# Side-chain swaps in a minibinder against a Sphingobium transcriptional regulator

The target is a transcriptional regulator from Sphingobium, possibly a single domain of it.

Target sequence: MTLQDYLSREGLTFTAFAALIGTKYPRTVERYAKGQQIPDRTMMLRIVDKTRSEVMPNDFYGVGHVAPDTSSSVAPSPGNSPATSPLAEETV

Starting binder: SSELDRAIKALIKRILALDAIKDKLKKSAGSEEAKRLIRIINNIIDDLEKRVDKLEKLKKANQ

The two are predicted to dock like this:
């Protein structure tokens, strides 16, 4: 699920989540949630850990921007679209 | 380190105070004035973060 959806469901402010992942500024969490900045590798791992894998690295690339070539088409589509697993290893 | 440390801490404190003001303004959602103020505050925070980065680099260079 997206970081924005996770924060809304858990009732967490950007301030509260910033404290959980050990980032200095709530504004940084705001940028992540709005797709204005992609977390680096270390921060990505912390977010996955603190959200118990409910927010995954791919959830940051689908926030209104870059889909390299297949992200939307590999979304959970019922029918014959899943020619491969939705575990597409495409990370940008 | 004392003068740079105090300046860095003061800027960070101001950033966090501005974030708290934004939280209160978001509770007034629906006001165009609140939305405008949030945009202004975000720009101020972004500039203050750059100033903190500059001072932290200067502090490290002086060590």
């Amino acid at each position: 699920m997206t970081l924005q959806d996770y924060l809304s469901r858990e009732g967490l402010t950007f301030t509260a989540f910033a404290a959980l992942i050990g980032t200095k500024y709530p504004r940084t969490v705001e940028r992540y949630a709005k797709g204005q900045q992609i977390p680096d590798r270390t921060m990505m791992l912390r977010i996955v850990d603190k959200t118990r894998s409910e927010v995954m690295p791919n959830d940051f690339y689908g926030v209104g921007h870059v889909a390299p070539d297949t992200s939307s088409s590999v979304a959970p589509s019922p029918g014959n679209s899943p020619a491969t697993s939705p575990l597409a290893e495409e990370t940008v | 380190s004392s003068e740079l440390d105090r300046a860095i801490k003061a800027l960070i404190k101001r950033i966090l105070a501005l974030d708290a003001i934004k939280d209160k303004l978001k509770k007034s959602a629906g006001s165009e004035e609140a939305k405008r103020l949030i945009r202004i505050i975000n720009n101020i925070i972004d500039d203050l973060e750059k100033r903190v980065d500059k001072l932290e680099k200067l502090k490290k260079a002086n060590q």

All structures and outcomes here are computed predictions of the binding interface, not measurements.

1. The starting binder, the first parent, receives leucine in place of Lys26 and isoleucine in place of Val52. Lys26 grazes target Phe14 and Glu30, and Val52 grazes target Tyr25. The swaps are predicted to render the binder far less sticky toward the target. No reliable complex emerges, and such light contacts do not readily explain the loss.

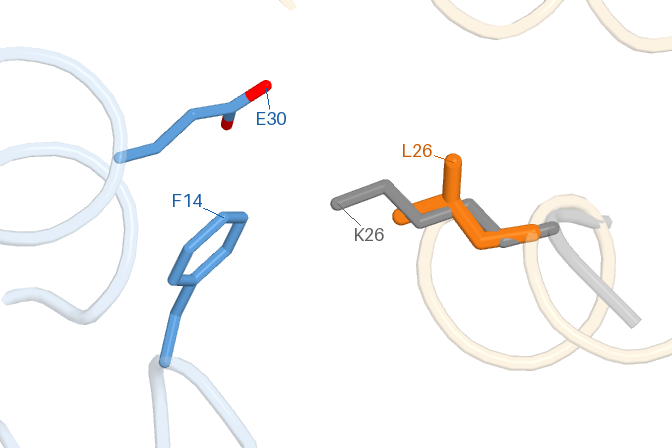
Leucine in place of Lys26, overlaid on the parent's pose near target Phe14 and Glu30, with the old side chain gray, the new orange and target residues blue. Throughout, dashed lines are the polar contacts of just the one model drawn; the description keeps to bonds found in a majority of the models.

2. Histidine replaces Lys22, which pairs with target Glu30 near the like-charged Arg27, and phenylalanine replaces Glu49, which lies against target Tyr25 and pairs with Arg31. Predicted binding is greatly diminished. The mutant cannot be placed with confidence, plausibly because each helix gives up a salt bridge.

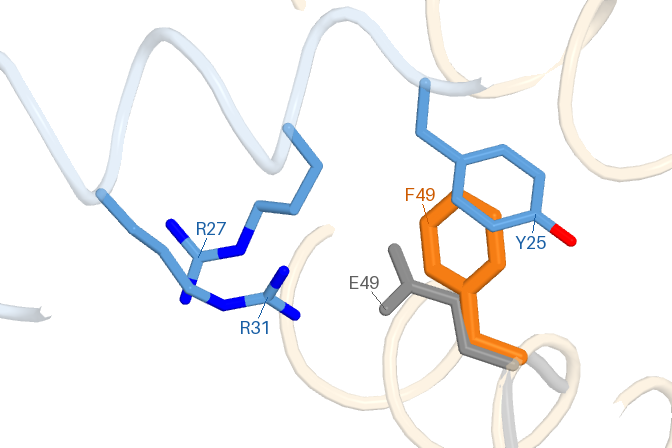
Phenylalanine in place of Glu49, overlaid on the parent's pose near target Tyr25, Arg27 and Arg31.

3. This mutant has tryptophan in place of Ile15 and arginine in place of Glu49, both of which rest on target Tyr25. It would seem that the pair leaves predicted affinity far lower. Its binding mode is uncertain, but tryptophan may crowd the tyrosine, and arginine may repel target Arg31.

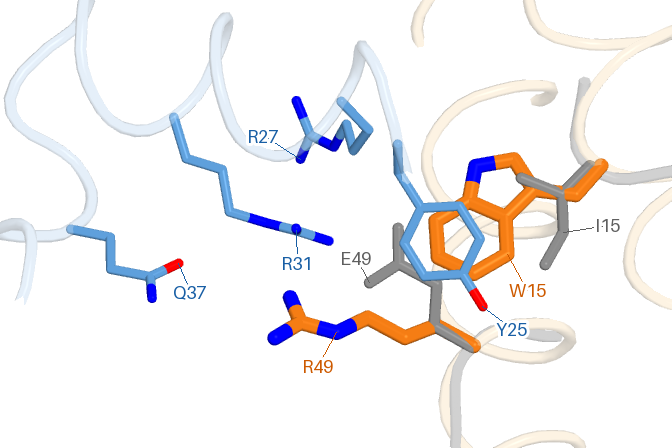
Arginine in place of Glu49 and tryptophan in place of Ile15, overlaid on the parent's pose near target Tyr25, Arg27 and Arg31.

4. Arginine again replaces Glu49, now with leucine in place of Asp46, which forms salt bridges with target Arg27 and Arg31. Affinity is estimated to be far below the parent's. No dependable pose results; the second helix probably needs negative charge opposite these arginines.

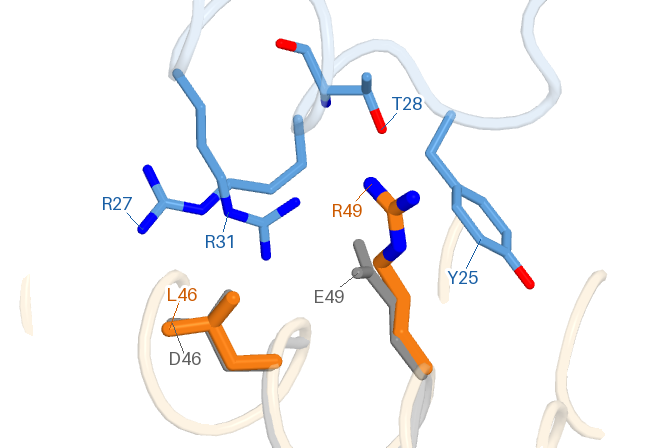
Arginine in place of Glu49 and leucine in place of Asp46, overlaid on the parent's pose near target Tyr25, Arg27 and Arg31.

5. Lysine replaces Leu16, which brushes target Lys24 and Pro26, and glutamine replaces Asn42, which leans on target Arg27. By the model's reckoning, this is a much weaker binder than the parent. Its contacts are unresolved, though a new positive charge near target Lys24 could be unfavorable.

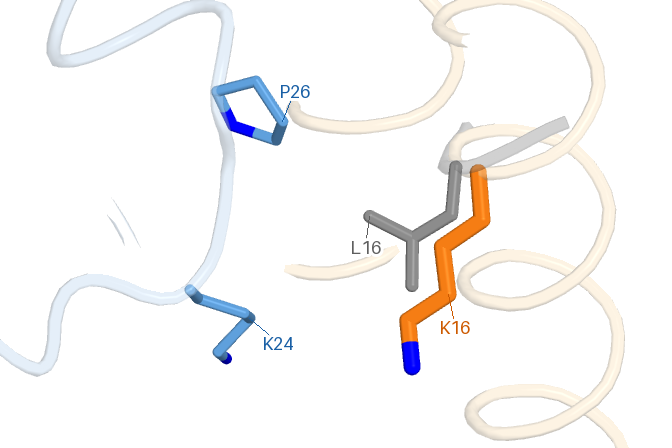
Lysine in place of Leu16, overlaid on the parent's pose near target Lys24 and Pro26.

6. The binder takes asparagine in place of Lys26, at the fringe of target Phe14 and Glu30, and glutamate in place of Asn42, beside target Arg27. In silico, this should lower affinity sharply. No trustworthy complex is found. An acid near arginine looks reasonable, so the lost lysine, also removed in mutant 1, may matter.

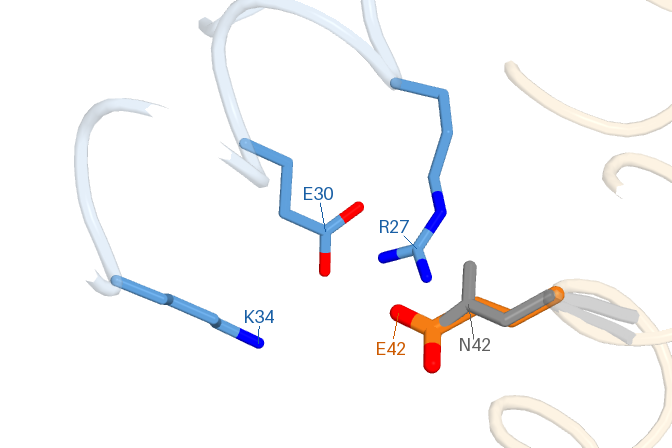
Glutamate in place of Asn42, overlaid on the parent's pose near target Arg27, Glu30 and Lys34.

7. Alanine replaces Asp46, the partner of target Arg27 and Arg31, and aspartate replaces Glu56, the partner of target Lys24. As modelled, these swaps render the binder much less sticky. The pose is uncertain; alanine cannot form salt bridges, and the shorter aspartate may not reach the lysine.

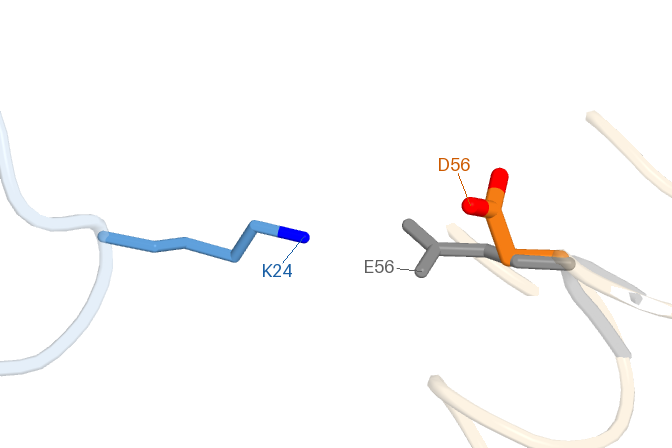
Aspartate in place of Glu56, overlaid on the parent's pose near target Lys24.

8. This mutant has valine in place of Ile12, which sits against target Tyr25, and asparagine in place of Asp23, which skims target Thr15. Predicted binding is roughly preserved, and the parent stays. Val12 still meets the tyrosine and Asn23 hydrogen-bonds to the threonine, suggesting that a slightly smaller hydrophobic residue suffices at position 12.

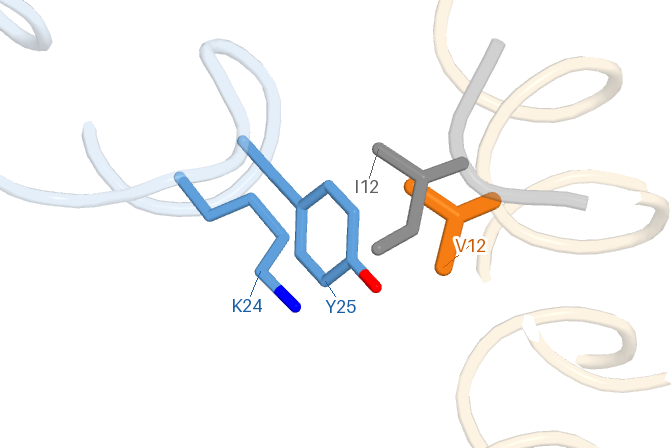
Valine in place of Ile12, with target Lys24 and Tyr25.

9. Glycine replaces Ile12, against target Tyr25, and leucine replaces Ile45, against target Arg27. The calculation suggests that this leaves affinity far lower. No binding mode is clear. Glycine is the likelier cause, since it offers the tyrosine no side chain and tends to destabilize helices.

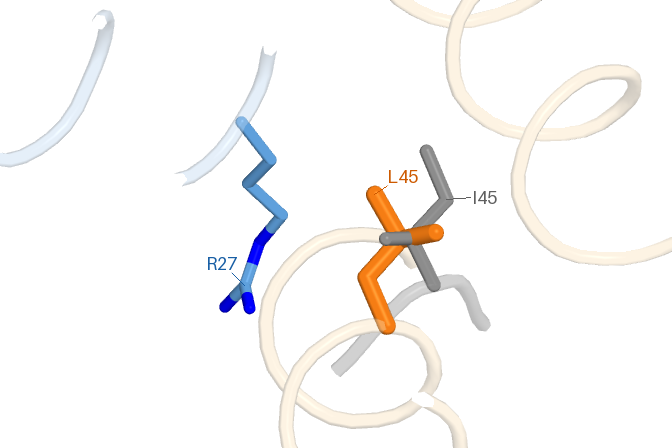
Leucine in place of Ile45, with target Arg27.

10. Leucine replaces both Ile12 and Ile45, the neighbors of target Tyr25 and Arg27 respectively. Affinity is estimated to be higher than the parent's, and this mutant becomes the parent. Leu12 reaches target Lys24 as well as Tyr25, while Leu45 stays on Arg27. Binder Glu49 gains a backbone hydrogen bond with target Tyr25 and a salt bridge with Arg27, and binder Asp23 settles against target Thr13. Binder Asn42 loses its packing against target Arg27, and binder Asp46 its bridge to target Arg31. The leucines may reseat the helices, though neither can be credited alone.

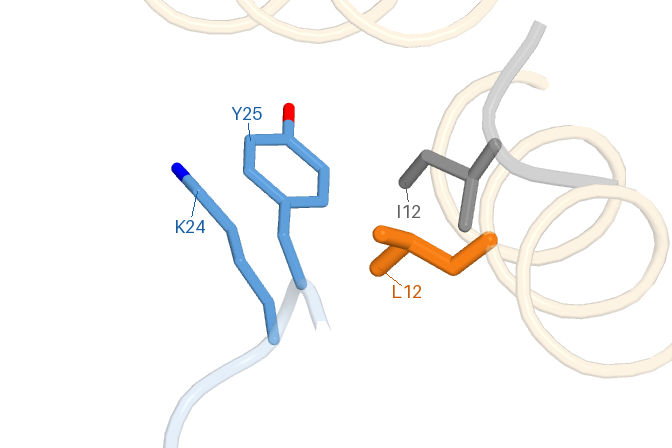
Leucine in place of Ile12, with target Lys24 and Tyr25.

11. Phenylalanine replaces Asp23, which now hydrogen-bonds to target Thr13 and Thr15, and tryptophan replaces Leu45, against target Arg27. The model rates this a far weaker binder than the parent. It finds no convincing pose; phenylalanine cannot make those hydrogen bonds, and tryptophan may be too bulky.

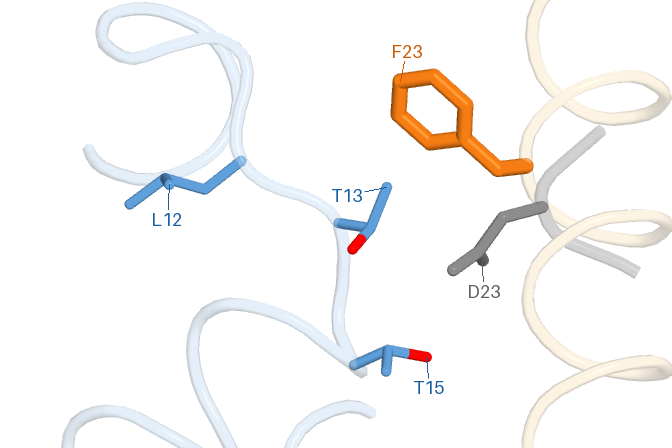
Phenylalanine in place of Asp23, with the target's Leu12, Thr13 and Thr15.

12. Glutamate replaces Asn42, now only grazing target Arg27, and tryptophan replaces Glu49, which engages target Tyr25 and Arg27. In silico, affinity should fall steeply. The new contacts cannot be assigned, but the loss fits the earlier mutants that remove the acid at position 49.

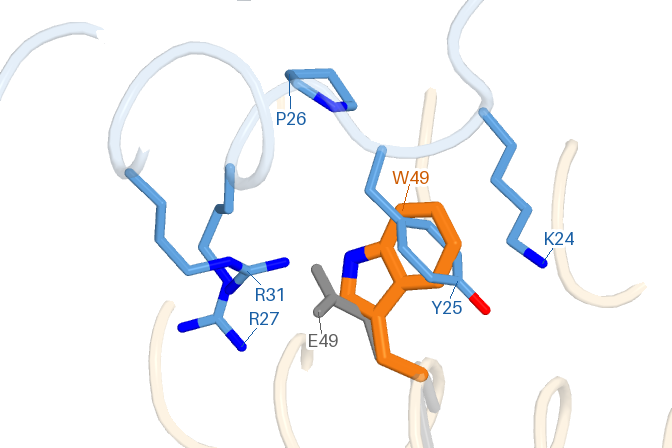
Tryptophan in place of Glu49, overlaid on the parent's pose near target Tyr25, Arg27 and Arg31.

13. The binder takes tyrosine in place of Asp19, which lies on target Pro26, and arginine in place of Glu56, which pairs with target Lys24. The swaps are expected to render it far less sticky. With no reliable complex to inspect, crowding at the proline and repulsion from the lysine are both possible.

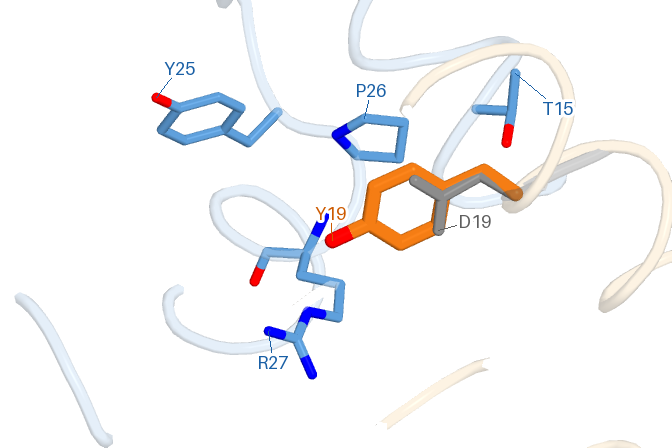
Tyrosine in place of Asp19, overlaid on the parent's pose near target Thr15, Pro26 and Arg27.

14. This mutant has phenylalanine in place of Lys26 and arginine in place of Asn42, which lightly touch target Phe14 and Arg27 respectively. Computed binding is greatly diminished. The pose is unresolved; the new arginine may repel the target's, and the binder again lacks Lys26.

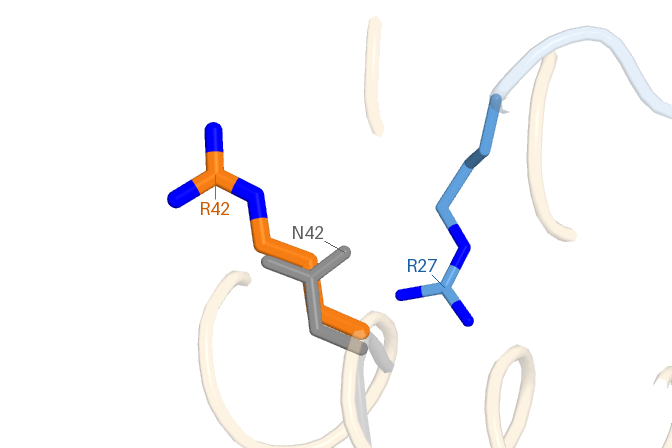
Arginine in place of Asn42, overlaid on the parent's pose near target Arg27.

15. Tyrosine replaces Glu3, which has no lasting target contact, and serine replaces Asp19, against target Pro26. It would seem that the swaps leave predicted affinity higher, and both are carried forward. Ser19 keeps the proline contact, Tyr3 stays off the interface, and binder Leu12 loses its packing against target Lys24. A small, neutral residue may suit position 19, although the contacts do not explain the gain.

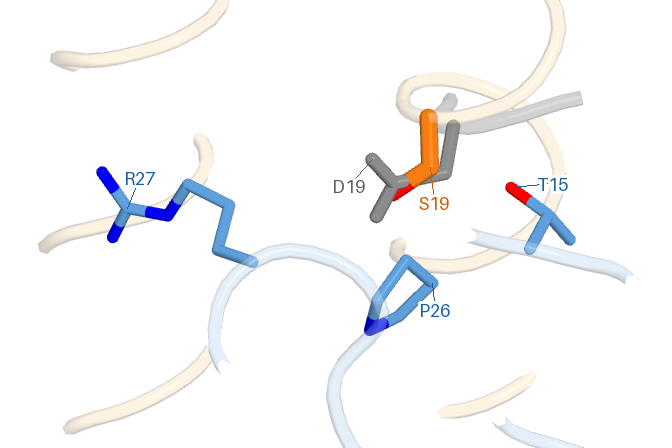
Serine in place of Asp19, with target Thr15, Pro26 and Arg27.

16. Isoleucine replaces Asp53 and glutamine replaces Glu56. Both acids form salt bridges with target Lys24, and Asp53 also touches and hydrogen-bonds to target Tyr25. Estimated affinity is far below the parent's. The mutant has no well-defined placement, probably because the lysine loses both charged partners.

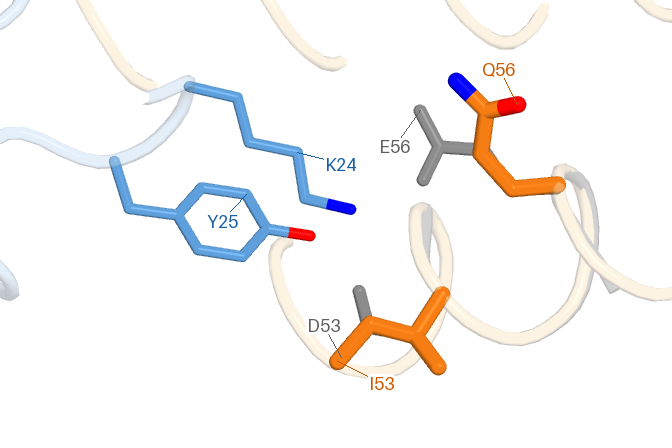
Isoleucine in place of Asp53 and glutamine in place of Glu56, overlaid on the parent's pose near target Lys24 and Tyr25.

17. Tryptophan replaces Leu16, which rests on target Pro26, and arginine replaces Lys35, which has no regular target contact. By the model's reckoning, this is a far stronger binder, and it becomes the parent. Trp16 spreads across target Thr15, Ala18, Ala19, Lys24 and Pro26 and hydrogen-bonds to the Lys24 backbone. Binder Asp23 adds a hydrogen bond to the backbone of target Thr15. Arg35 stays off the interface, so the broad indole ring and its NH donor probably account for the gain, though neither swap is tested alone.

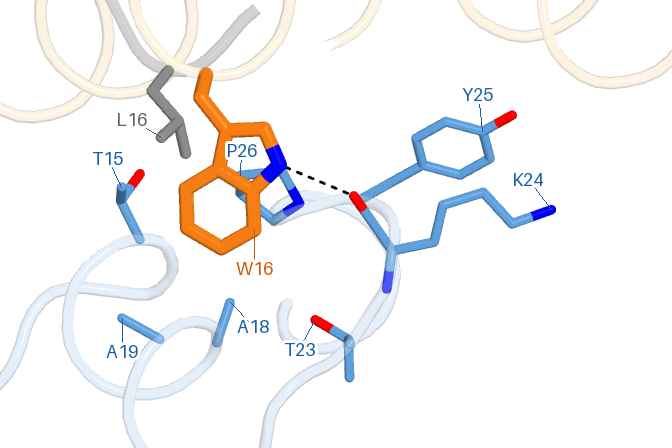
Tryptophan in place of Leu16, with target Thr15, Ala18, Ala19, Lys24 and Pro26.

18. The binder takes arginine in place of Glu32 and methionine in place of Asn62, neither of which consistently meets the target. In silico, affinity should hardly change, and the parent is retained. The new residues also lack steady contacts, which likely explains the indifference.

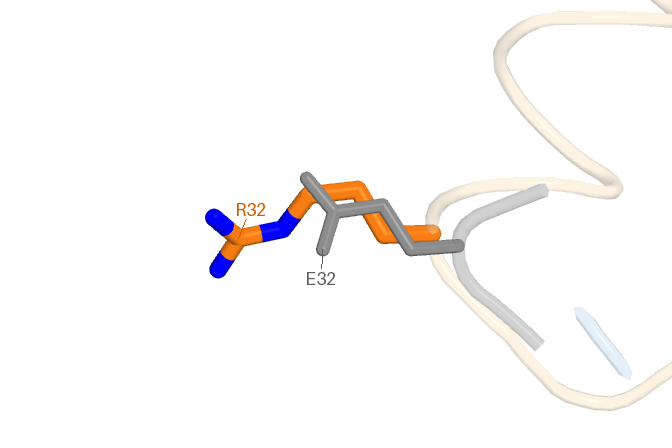
Arginine in place of Glu32, with the parent overlaid on the mutant's pose and no target residue close enough to draw.

19. Glutamate replaces Asp23, which hydrogen-bonds to target Thr13 and Thr15, and arginine replaces Lys54, which has no stable target contact. The swaps are predicted to render the binder less sticky, and the parent stays. Glu23 still touches target Thr13 but loses the hydrogen bonds, while Arg54 gains no contact. With charge unchanged, the extra methylene probably misplaces the carboxylate.

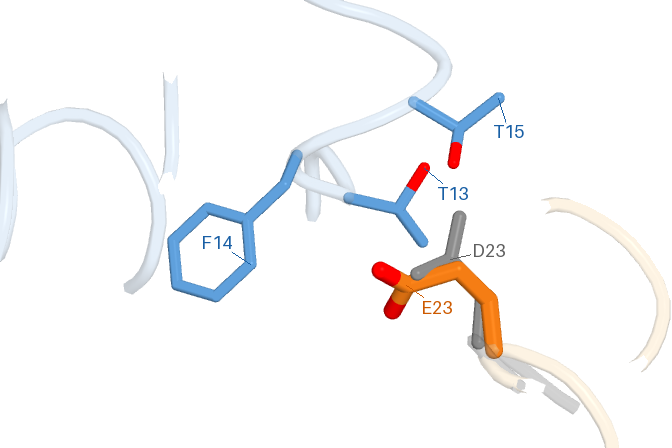
Glutamate in place of Asp23, with target Thr13, Phe14 and Thr15.

The best design is mutant 17, predicted to bind far better than the start, through a confidently modelled interface. It carries the new residues Tyr3, Leu12, Trp16, Ser19, Arg35 and Leu45.

Final binder: SSYLDRAIKALLKRIWALSAIKDKLKKSAGSEEARRLIRIINNILDDLEKRVDKLEKLKKANQ

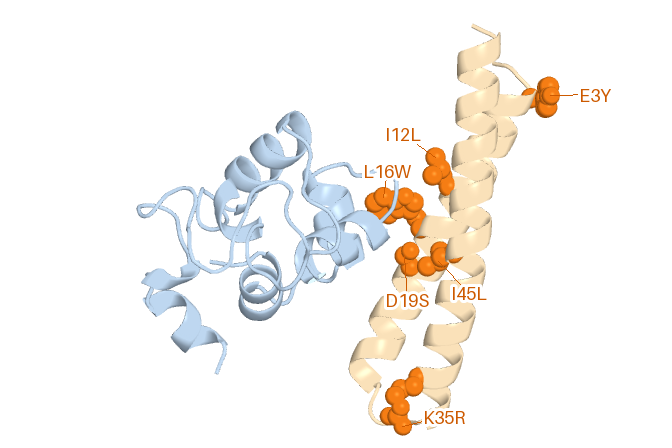
The final complex, with the target pale blue, the binder pale orange and side chains that differ from the start as orange spheres.

On the binder's first helix, the predictions favor aliphatic residues at positions 12 and 15 against target Tyr25, tryptophan at 16 over the patch around target Ala18 and Pro26, and a small residue such as serine at 19. They also favor a short hydrogen-bonding side chain at 23 for target Thr13 and Thr15, and lysines at 22 and 26 for target Glu30.

On the second helix, they favor leucine at 45 and acids at 46 and 49 around target Arg27, valine at 52 against target Tyr25, and acids at 53 and 56 around target Lys24. They disfavor neutralizing or reversing these interface charges, glycine at 12, glutamate at 23, and large aromatics at 15, 19, 23, 45 or 49. Because every mutant carries two swaps, each single-position preference remains an inference.